# Side-chain swaps in a minibinder against a LytTR family regulator

The target is a LytTR family transcriptional regulator from *Absicoccus porci*.

Target sequence: MKVVYEQVHEMEEESAYIRAVEKTSTIQSAIDLLKSGDGVIWCRHQNKIIRIPMHQIYYVESVDKHTYVYLMNTWYETKHRLYELENVLDPLFARCSKAMIINLRKVKQVQYEMGGRMRAELFNGEEVIISRSYVKEIKRRLDL

Starting binder: NDDEEGELTPEQEALKREGRAIIQAALQSGEMTPEEVIALINRIDRSLRRILRVAYTEAIAAQ

Predicted structure:
């Protein structure tokens, strides 16, 4: 495939245009990467408000009425509620319980468990539970 | 598990409160850096880790 890069002015809208005989899995992966971009979630750290890139997020969890964004080794609080984040996070984030949103890109493997749940191991070694009522949608998203 | 908005049990709330106080004291005294606390929490059993991460976040917010 021939690829051309062209720098545009800072005020212009950025875009990508892909022409192919068919949309292979490789092309779909490239599209998903380009769409995942530099979306951010604003979080708190001490007395600072910091910009967290969505691609660094492993999962988001609501605990005791606070919302936490978890990265590879650390976490930050955000003022956003889970339902607000569902509207802002890109399509590869999925609700996996009443209290958690998972970044499907970070799922290394899944294991079915008793009671209709799934256990997901993430690339940072953490394990999270996909509650029974969310398993069907997650399976669909992971093409299982 | 049907956790409604991630509510804590009384035992988890007590652990969070105790952990927050310990972490806050260690940070204020300079005995541990935030990075050292994070590394310690990440090595702890998963069942305690979740609660202590919340405790850390509350402790660091008080700095």
């Amino acid at each position: 495939m021939k690829v051309v890069y062209e720098q545009v002015h800072e005020m212009e809208e950025e875009s990508a245009y892909i022409r192919a005989v068919e949309k292979t899995s490789t092309i779909q992966s490239a599209i998903d990467l380009l769409k995942s971009g530099d979306g951010v979630i604003w979080c708190r750290h001490q007395n600072k408000i910091i910009r967290i890139p969505m691609h660094q997020i492993y999962y988001v969890e609501s605990v005791d009425k606070h919302t936490y964004v978890y990265l590879m080794n650390t976490w930050y609080e955000t003022k956003h509620r889970l339902y607000e984040l569902e509207n802002v996070l890109d399509p590869l984030f999925a609700r996996c319980s009443k209290a958690m949103i998972i970044n499907l890109r970070k799922v290394k493997q899944v294991q079915y468990e008793m009671g209709g749940r799934m256990r997901a191991e993430l690339f940072n070694g953490e394990e999270v539970i996909i509650s029974r009522s969310y398993v069907k949608e997650i399976k669909r998203r992971l093409d299982l | 598990n049907d956790d409604e908005e991630g509510e804590l049990t009384p035992e988890q709330e007590a652990l969070k409160r105790e952990g927050r106080a310990i972490i806050q004291a260690a940070l204020q005294s300079g005995e541990m850096t935030p990075e050292e606390v994070i590394a310690l929490i990440n090595r702890i059993d998963r069942s305690l880790r979740r609660i202590l991460r919340v405790a850390y976040t509350e402790a660091i917010a008080a700095q």

All structures are computed, and every outcome rests on a predicted interface score rather than a measurement.

## Trial 1: T57I

Binder T57, in helix 3, lies against target Y68 and hydrogen-bonds to target W75. With isoleucine there, the design scores above the start, and the swap is kept. I57 contacts both rings, and the added nonpolar contact probably offsets the lost hydrogen bond.

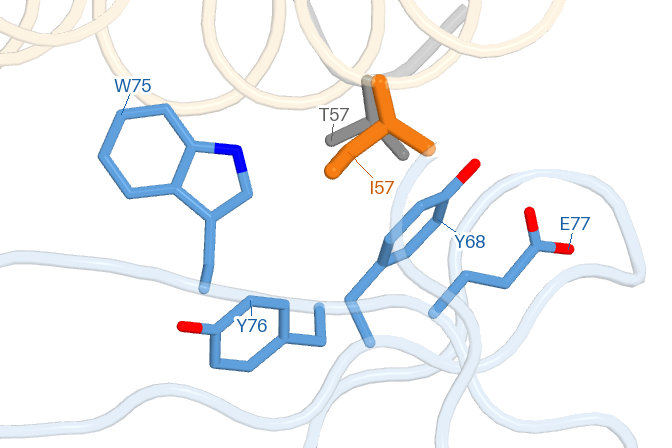
T57I near target Y68 and W75, with the old side chain gray, the new one orange and target residues blue. These views use one predicted model apiece and draw its polar contacts as dashes; the text goes by what most predictions agree on, which may be fewer bonds.

## Trial 2: E35D + R53M

Binder E35, in helix 2, has no steady contact. R53, in helix 3, rests on target Y70 and W75, hydrogen-bonds to Y59 and W75, and forms a salt bridge with E126. Computed binding goes down sharply from the best design so far. The variant cannot be placed reliably, so contacts offer no explanation.

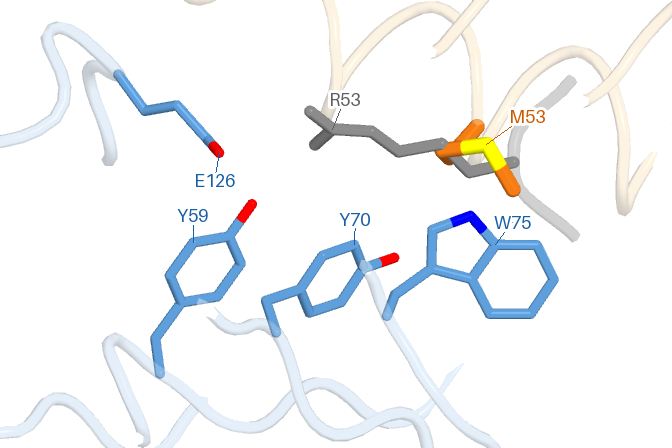
R53M with target Y59, Y70, W75 and E126.

## Trial 3: D3P + R53M

Binder D3, in the N-terminal loop, pairs with target R81, while R53 spans the aromatic patch and E126. The variant scores below the best design so far. The binder shifts, P3 makes no lasting contact, and M53 settles against target Y68, Y70 and W75. Lost salt bridges or a stiffer loop may contribute, but neither swap is isolated.

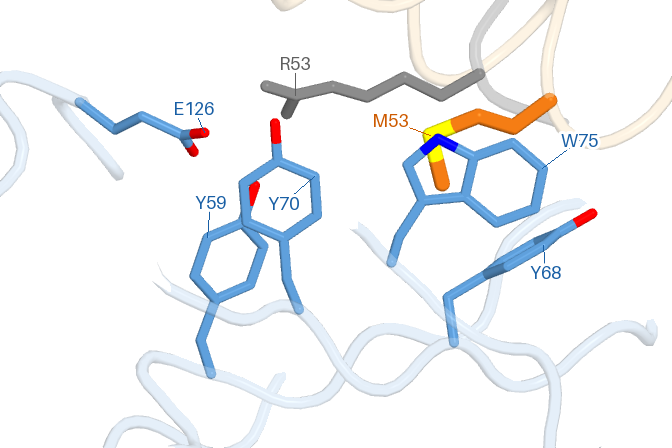
R53M with target Y59, Y68, Y70, W75 and E126.

## Trial 4: E5Q + I38S

Binder E5, in the loop, only grazes target S62, D64 and K65, and I38, in helix 2, leans on target W75. The modelled interface deteriorates severely, and no dependable pose emerges. Serine would offer the tryptophan little nonpolar surface, a plausible cause that cannot be separated from E5Q.

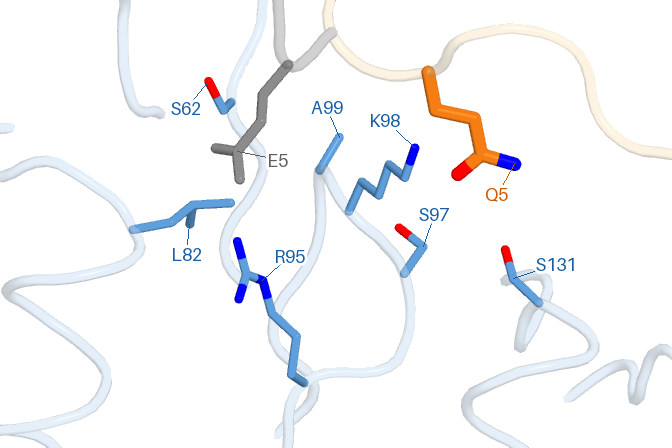
E5Q laid onto the earlier design's pose, near target S62, S97 and K98.

## Trial 5: E5I + L8M

Both swaps fall in the binder's loop, where E5 skims the target and L8 contacts target V63 and D64. The design scores far below the best design so far. Its placement is uncertain, so the cause remains open.

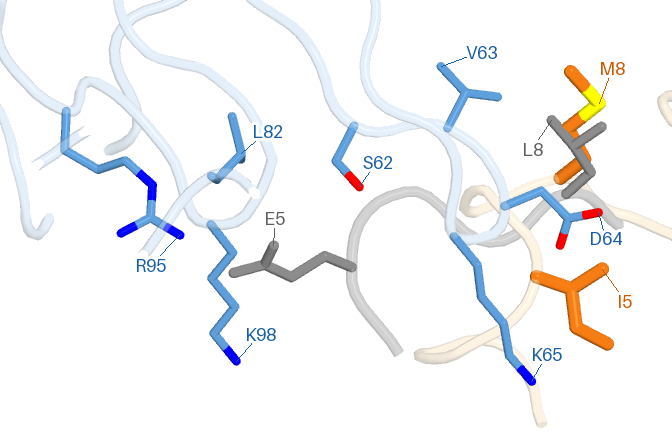
E5I + L8M laid onto the earlier design's pose, near target V63, D64 and K65.

## Trial 6: D3E + R53M + I57T

Binder D3 pairs with target R81, R53 reaches target Y59, Y70, W75 and E126, and I57 touches target Y68 and W75. Computed binding goes up substantially, and all three swaps are carried forward.

In a shifted pose, M53 lies across target Y68, Y70 and W75, and both its backbone and the restored T57 hydrogen-bond to Y68. E3 has no steady partner, but binder K16 gains a salt bridge to target D64, and binder E35 a hydrogen bond to target Q46. Flexible, nonpolar methionine suits aromatic rings, yet both earlier R53M variants, which had I57, scored lower. The gain therefore seems to depend on the combination.

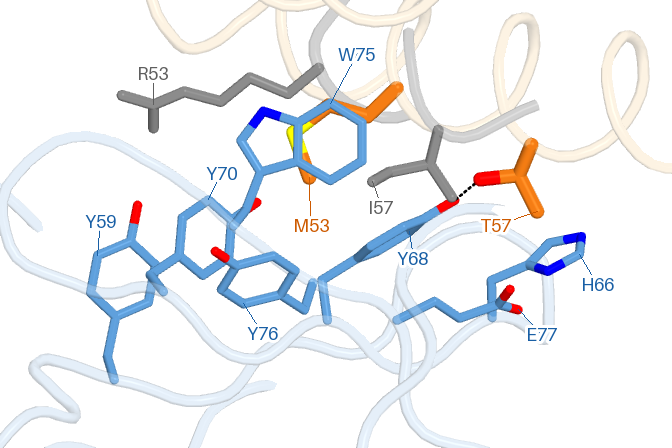
R53M + I57T with target Y68, Y70 and W75.

## Trial 7: V54W

Binder V54, in helix 3, nestles among target V63, D64, H66 and Y68. The swap sends computed binding far down and leaves no trustworthy pose. The site is probably too tight for tryptophan's bulky rings.

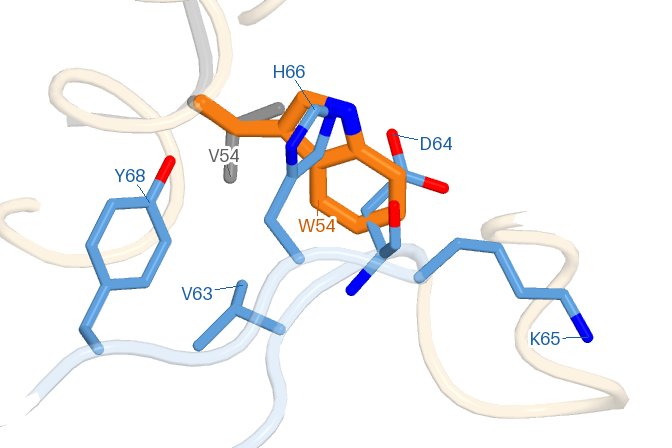
V54W laid onto the earlier design's pose, among target V63, D64, H66 and Y68.

## Trial 8: R49K + R50K

In helix 3, binder R49 hydrogen-bonds to target Y59 and pairs with E126, while R50 contacts target V63 and pairs with E61. The variant scores about level with the best design so far and is not kept. K50 retains the salt bridge and the V63 contact, but K49 only brushes target W75. Positive charge near these glutamates may matter more than arginine's particular bonds.

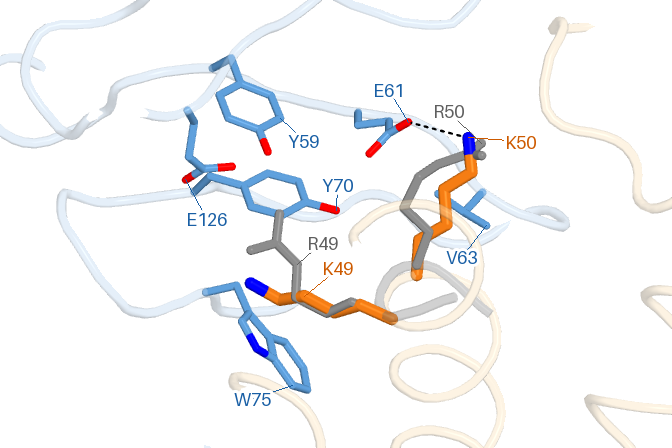
R49K + R50K with target Y59, E61, V63 and E126.

## Trial 9: D2N + E35D

Binder D2, in the loop, touches target Y83, and E35 hydrogen-bonds to target Q46. The modelled interface improves, and this becomes the best design so far.

D35 keeps the bond to Q46, while N2 has no steady contact. Nearby, binder E4 gains a backbone hydrogen bond with target A99, a salt bridge with R117 and contact with I129. This new loop anchor may explain the gain, though neither swap can be credited alone.

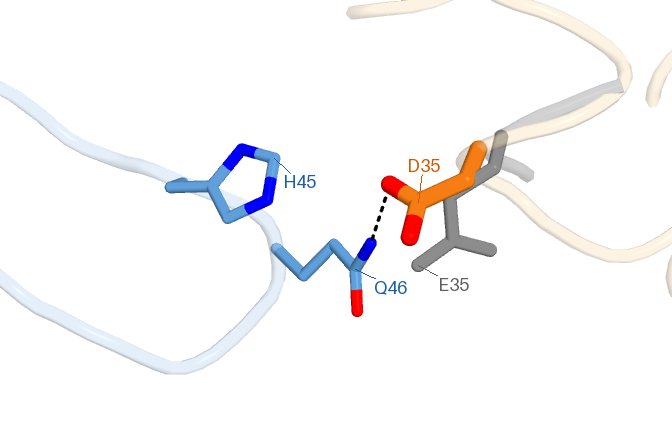
E35D with target H45 and Q46.

## Trial 10: R20Y + I60M

Neither binder R20, in helix 1, nor I60, near the end of helix 3, is in regular contact with the target. Computed binding is essentially unchanged, and the swaps are dropped. Y20 stays off the interface, while M60 reaches target Q46, apparently too peripheral a contact to matter.

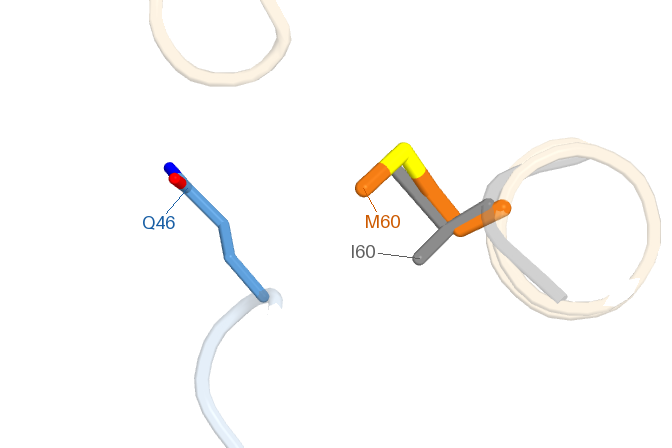
I60M with target Q46.

## Trial 11: R50S + M53L + E58Y

Along helix 3, binder R50 pairs with target E61, M53 covers the aromatic patch, and E58 sits near the like-charged target D64. The design scores far below the best design so far.

L53 preserves methionine's contacts, and Y58 hydrogen-bonds to target D64 and H66. However, S50 loses E61, and the binder's E4 anchor comes away. Losing the positive charge at position 50 is a likely contributor, although it is not tested alone.

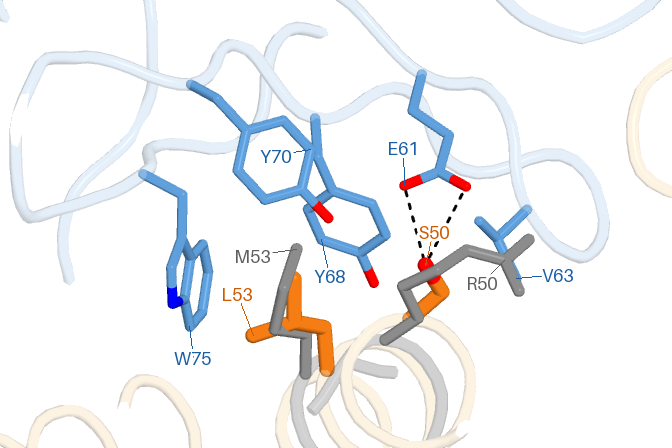
R50S + M53L with target E61, V63, Y68, Y70 and W75.

## Trial 12: R46F

Binder R46, in helix 3, hydrogen-bonds to target Y59 and forms a salt bridge with E61. The modelled interface deteriorates. F46 makes only glancing contact with target E126, and binder E4 loses target R117 and I129. An uncharged ring is probably a poor match for this acidic surface.

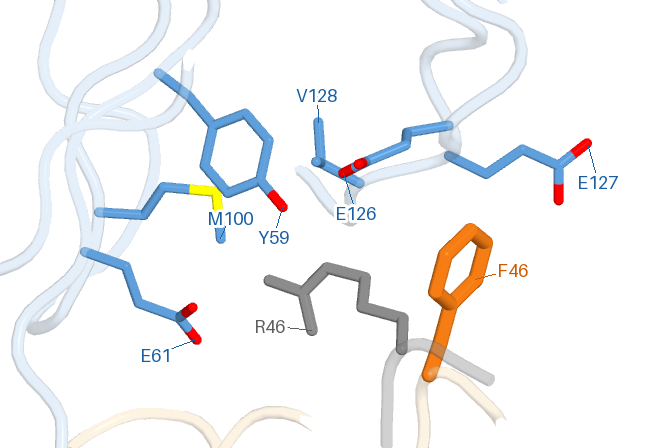
R46F with target Y59, E61 and E126.

## Trial 13: E5N + E13K + I60M

Binder E5 now pairs with target K98, E13 in helix 1 lies near the like-charged target D64, and I60 has no steady contact. Computed binding hardly moves, so the swaps are not retained. N5 rests against K98, K13 scarcely reaches D64, and M60 meets target Q46. Removing the apparent repulsion at position 13 brings no net gain in this combination.

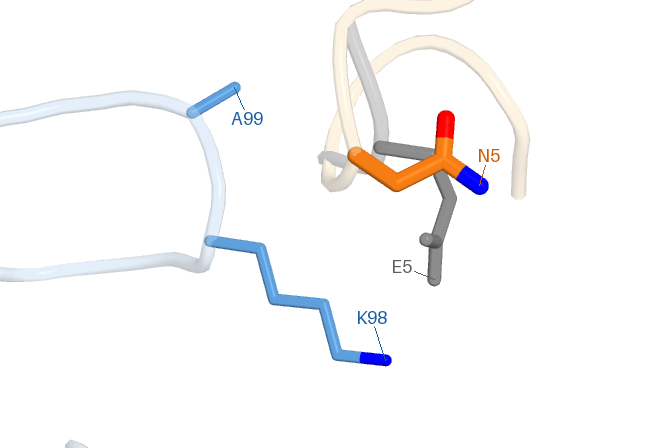
E5N with target K98 and A99.

## Trial 14: E5N

This swap alone removes the charge that pairs binder E5 with target K98. The design scores on a par with the best design so far, which stands. N5 still touches K98, and the backbone of binder E4 gains a hydrogen bond to target S97. The salt bridge appears dispensable.

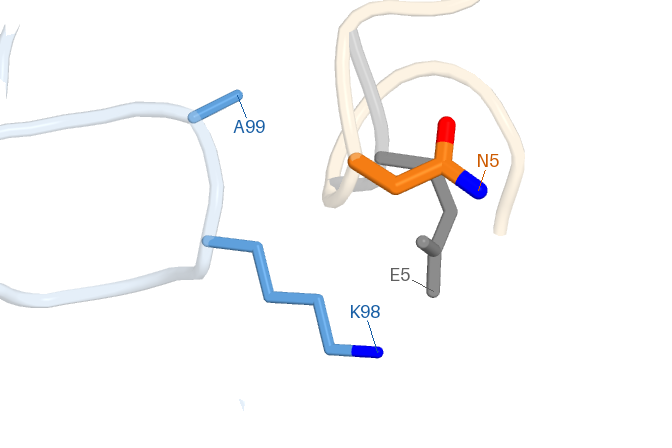
E5N beside target K98 and A99.

## Trial 15: Q28E

Binder Q28, in helix 1, does not engage the target. The modelled interface holds steady, and the swap is set aside. E28 also finds no partner, so its charge is probably too distant to count.

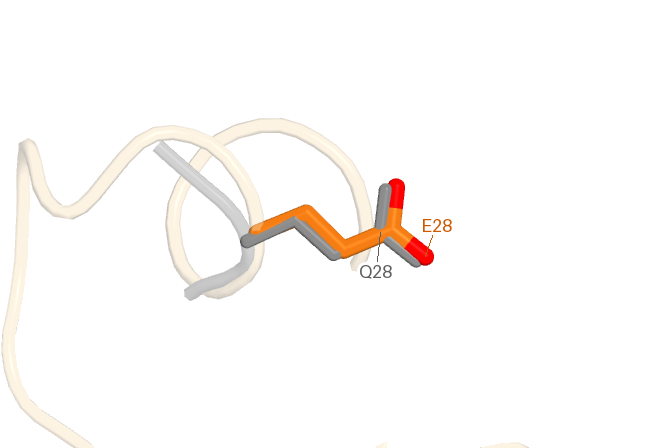
Q28E, with no target residue close enough to be drawn.

## Trial 16: I60M

Binder I60, which has no consistent partner, is now swapped alone. Computed binding stays about the same, and isoleucine remains. M60 again touches target Q46, which supports the view that this edge contact adds little.

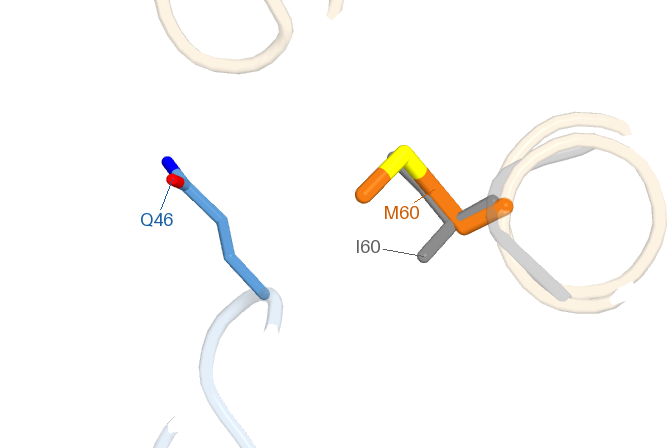
I60M beside target Q46.

## Trial 17: R49V

Binder R49 bonds to target Y59 and E126. With valine in its place, the modelled interface deteriorates sharply. V49 has no lasting contact, and although binder R46 picks up E126, the E4 anchor is lost. Since lysine was tolerated in trial 8, the position probably needs length, positive charge or both.

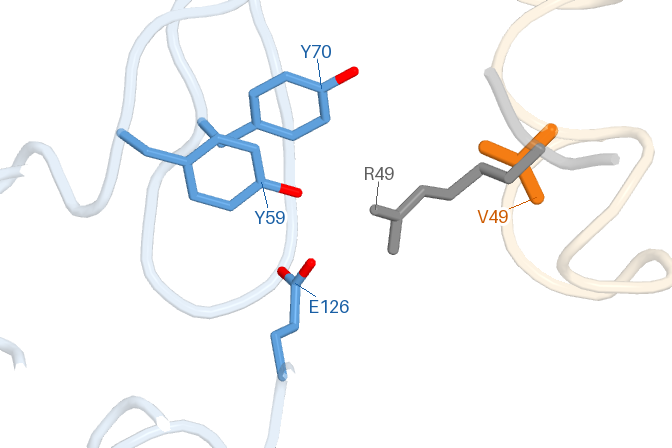
R49V with target Y59, Y70 and E126.

## Trial 18: L8Q + R46M + M53S

Binder L8 touches target D64, R46 bonds to target Y59 and E61, and M53 lies on the aromatic patch. Computed binding goes down steeply.

The binder shifts and loses its E4 anchor. Q8 disengages, and M46 contacts target E126 without a charge to pair with it. S53 still meets the rings and hydrogen-bonds to target Y70. The lost charge at 46 echoes trial 12, and serine's small size may add to the cost, but the effects cannot be separated.

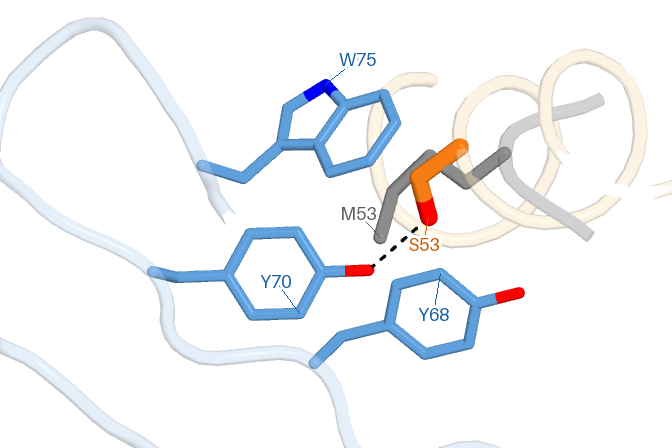
M53S with target Y68, Y70 and W75.

## Trial 19: I38M

Binder I38 rests against target W75. The variant scores much the same as the best design so far and is not adopted. M38 keeps that contact, suggesting that either sizeable nonpolar side chain serves.

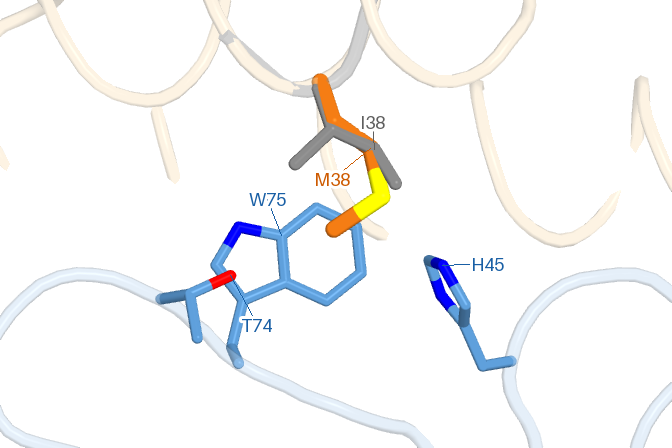
I38M with target H45, T74 and W75.

## The final design

The overall best comes from trial 9 and scores far above the start, with a confidently predicted interface. It carries D2N + D3E + E35D + R53M, and position 57 is back to threonine.

Final binder: NNEEEGELTPEQEALKREGRAIIQAALQSGEMTPDEVIALINRIDRSLRRILMVAYTEAIAAQ

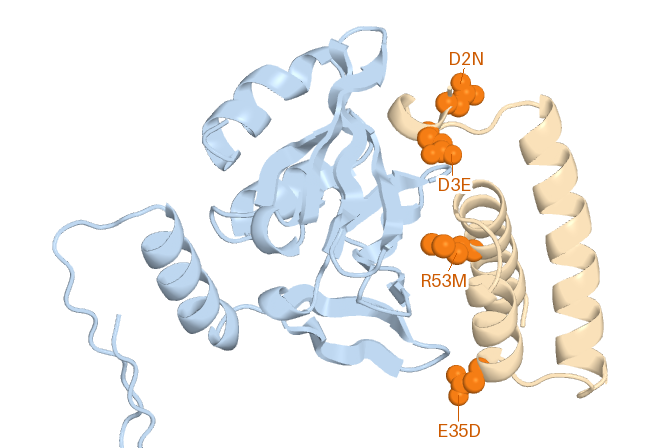
The final complex, with the target pale blue, the binder pale orange and the side chains that differ from the start as orange spheres.

## What the target wants from a binder

The predictions favor nonpolar cover for target Y68, Y70 and W75, supplied by binder M53, Y56 and isoleucine or methionine at 38. Methionine at 53 scores well in the designs where T57 hydrogen-bonds to Y68. Position 54 appears to need a compact side chain such as valine.

Beside this patch, the models favor long, positive side chains at binder positions 46, 49 and 50, facing target Y59, E61 and E126. Arginine serves at all three, and lysine is tolerated at 49 and 50. The best design also anchors binder E4 at target A99, R117 and I129, an arrangement disrupted in every later variant that clearly scores lower.

The predictions argue against removing those positive charges or putting a bulky ring at 54. Serine at 38 or 53 is also suspect, though it appears only alongside other swaps. The swaps tried at binder positions 13, 20, 28 and 60 bring little computed change.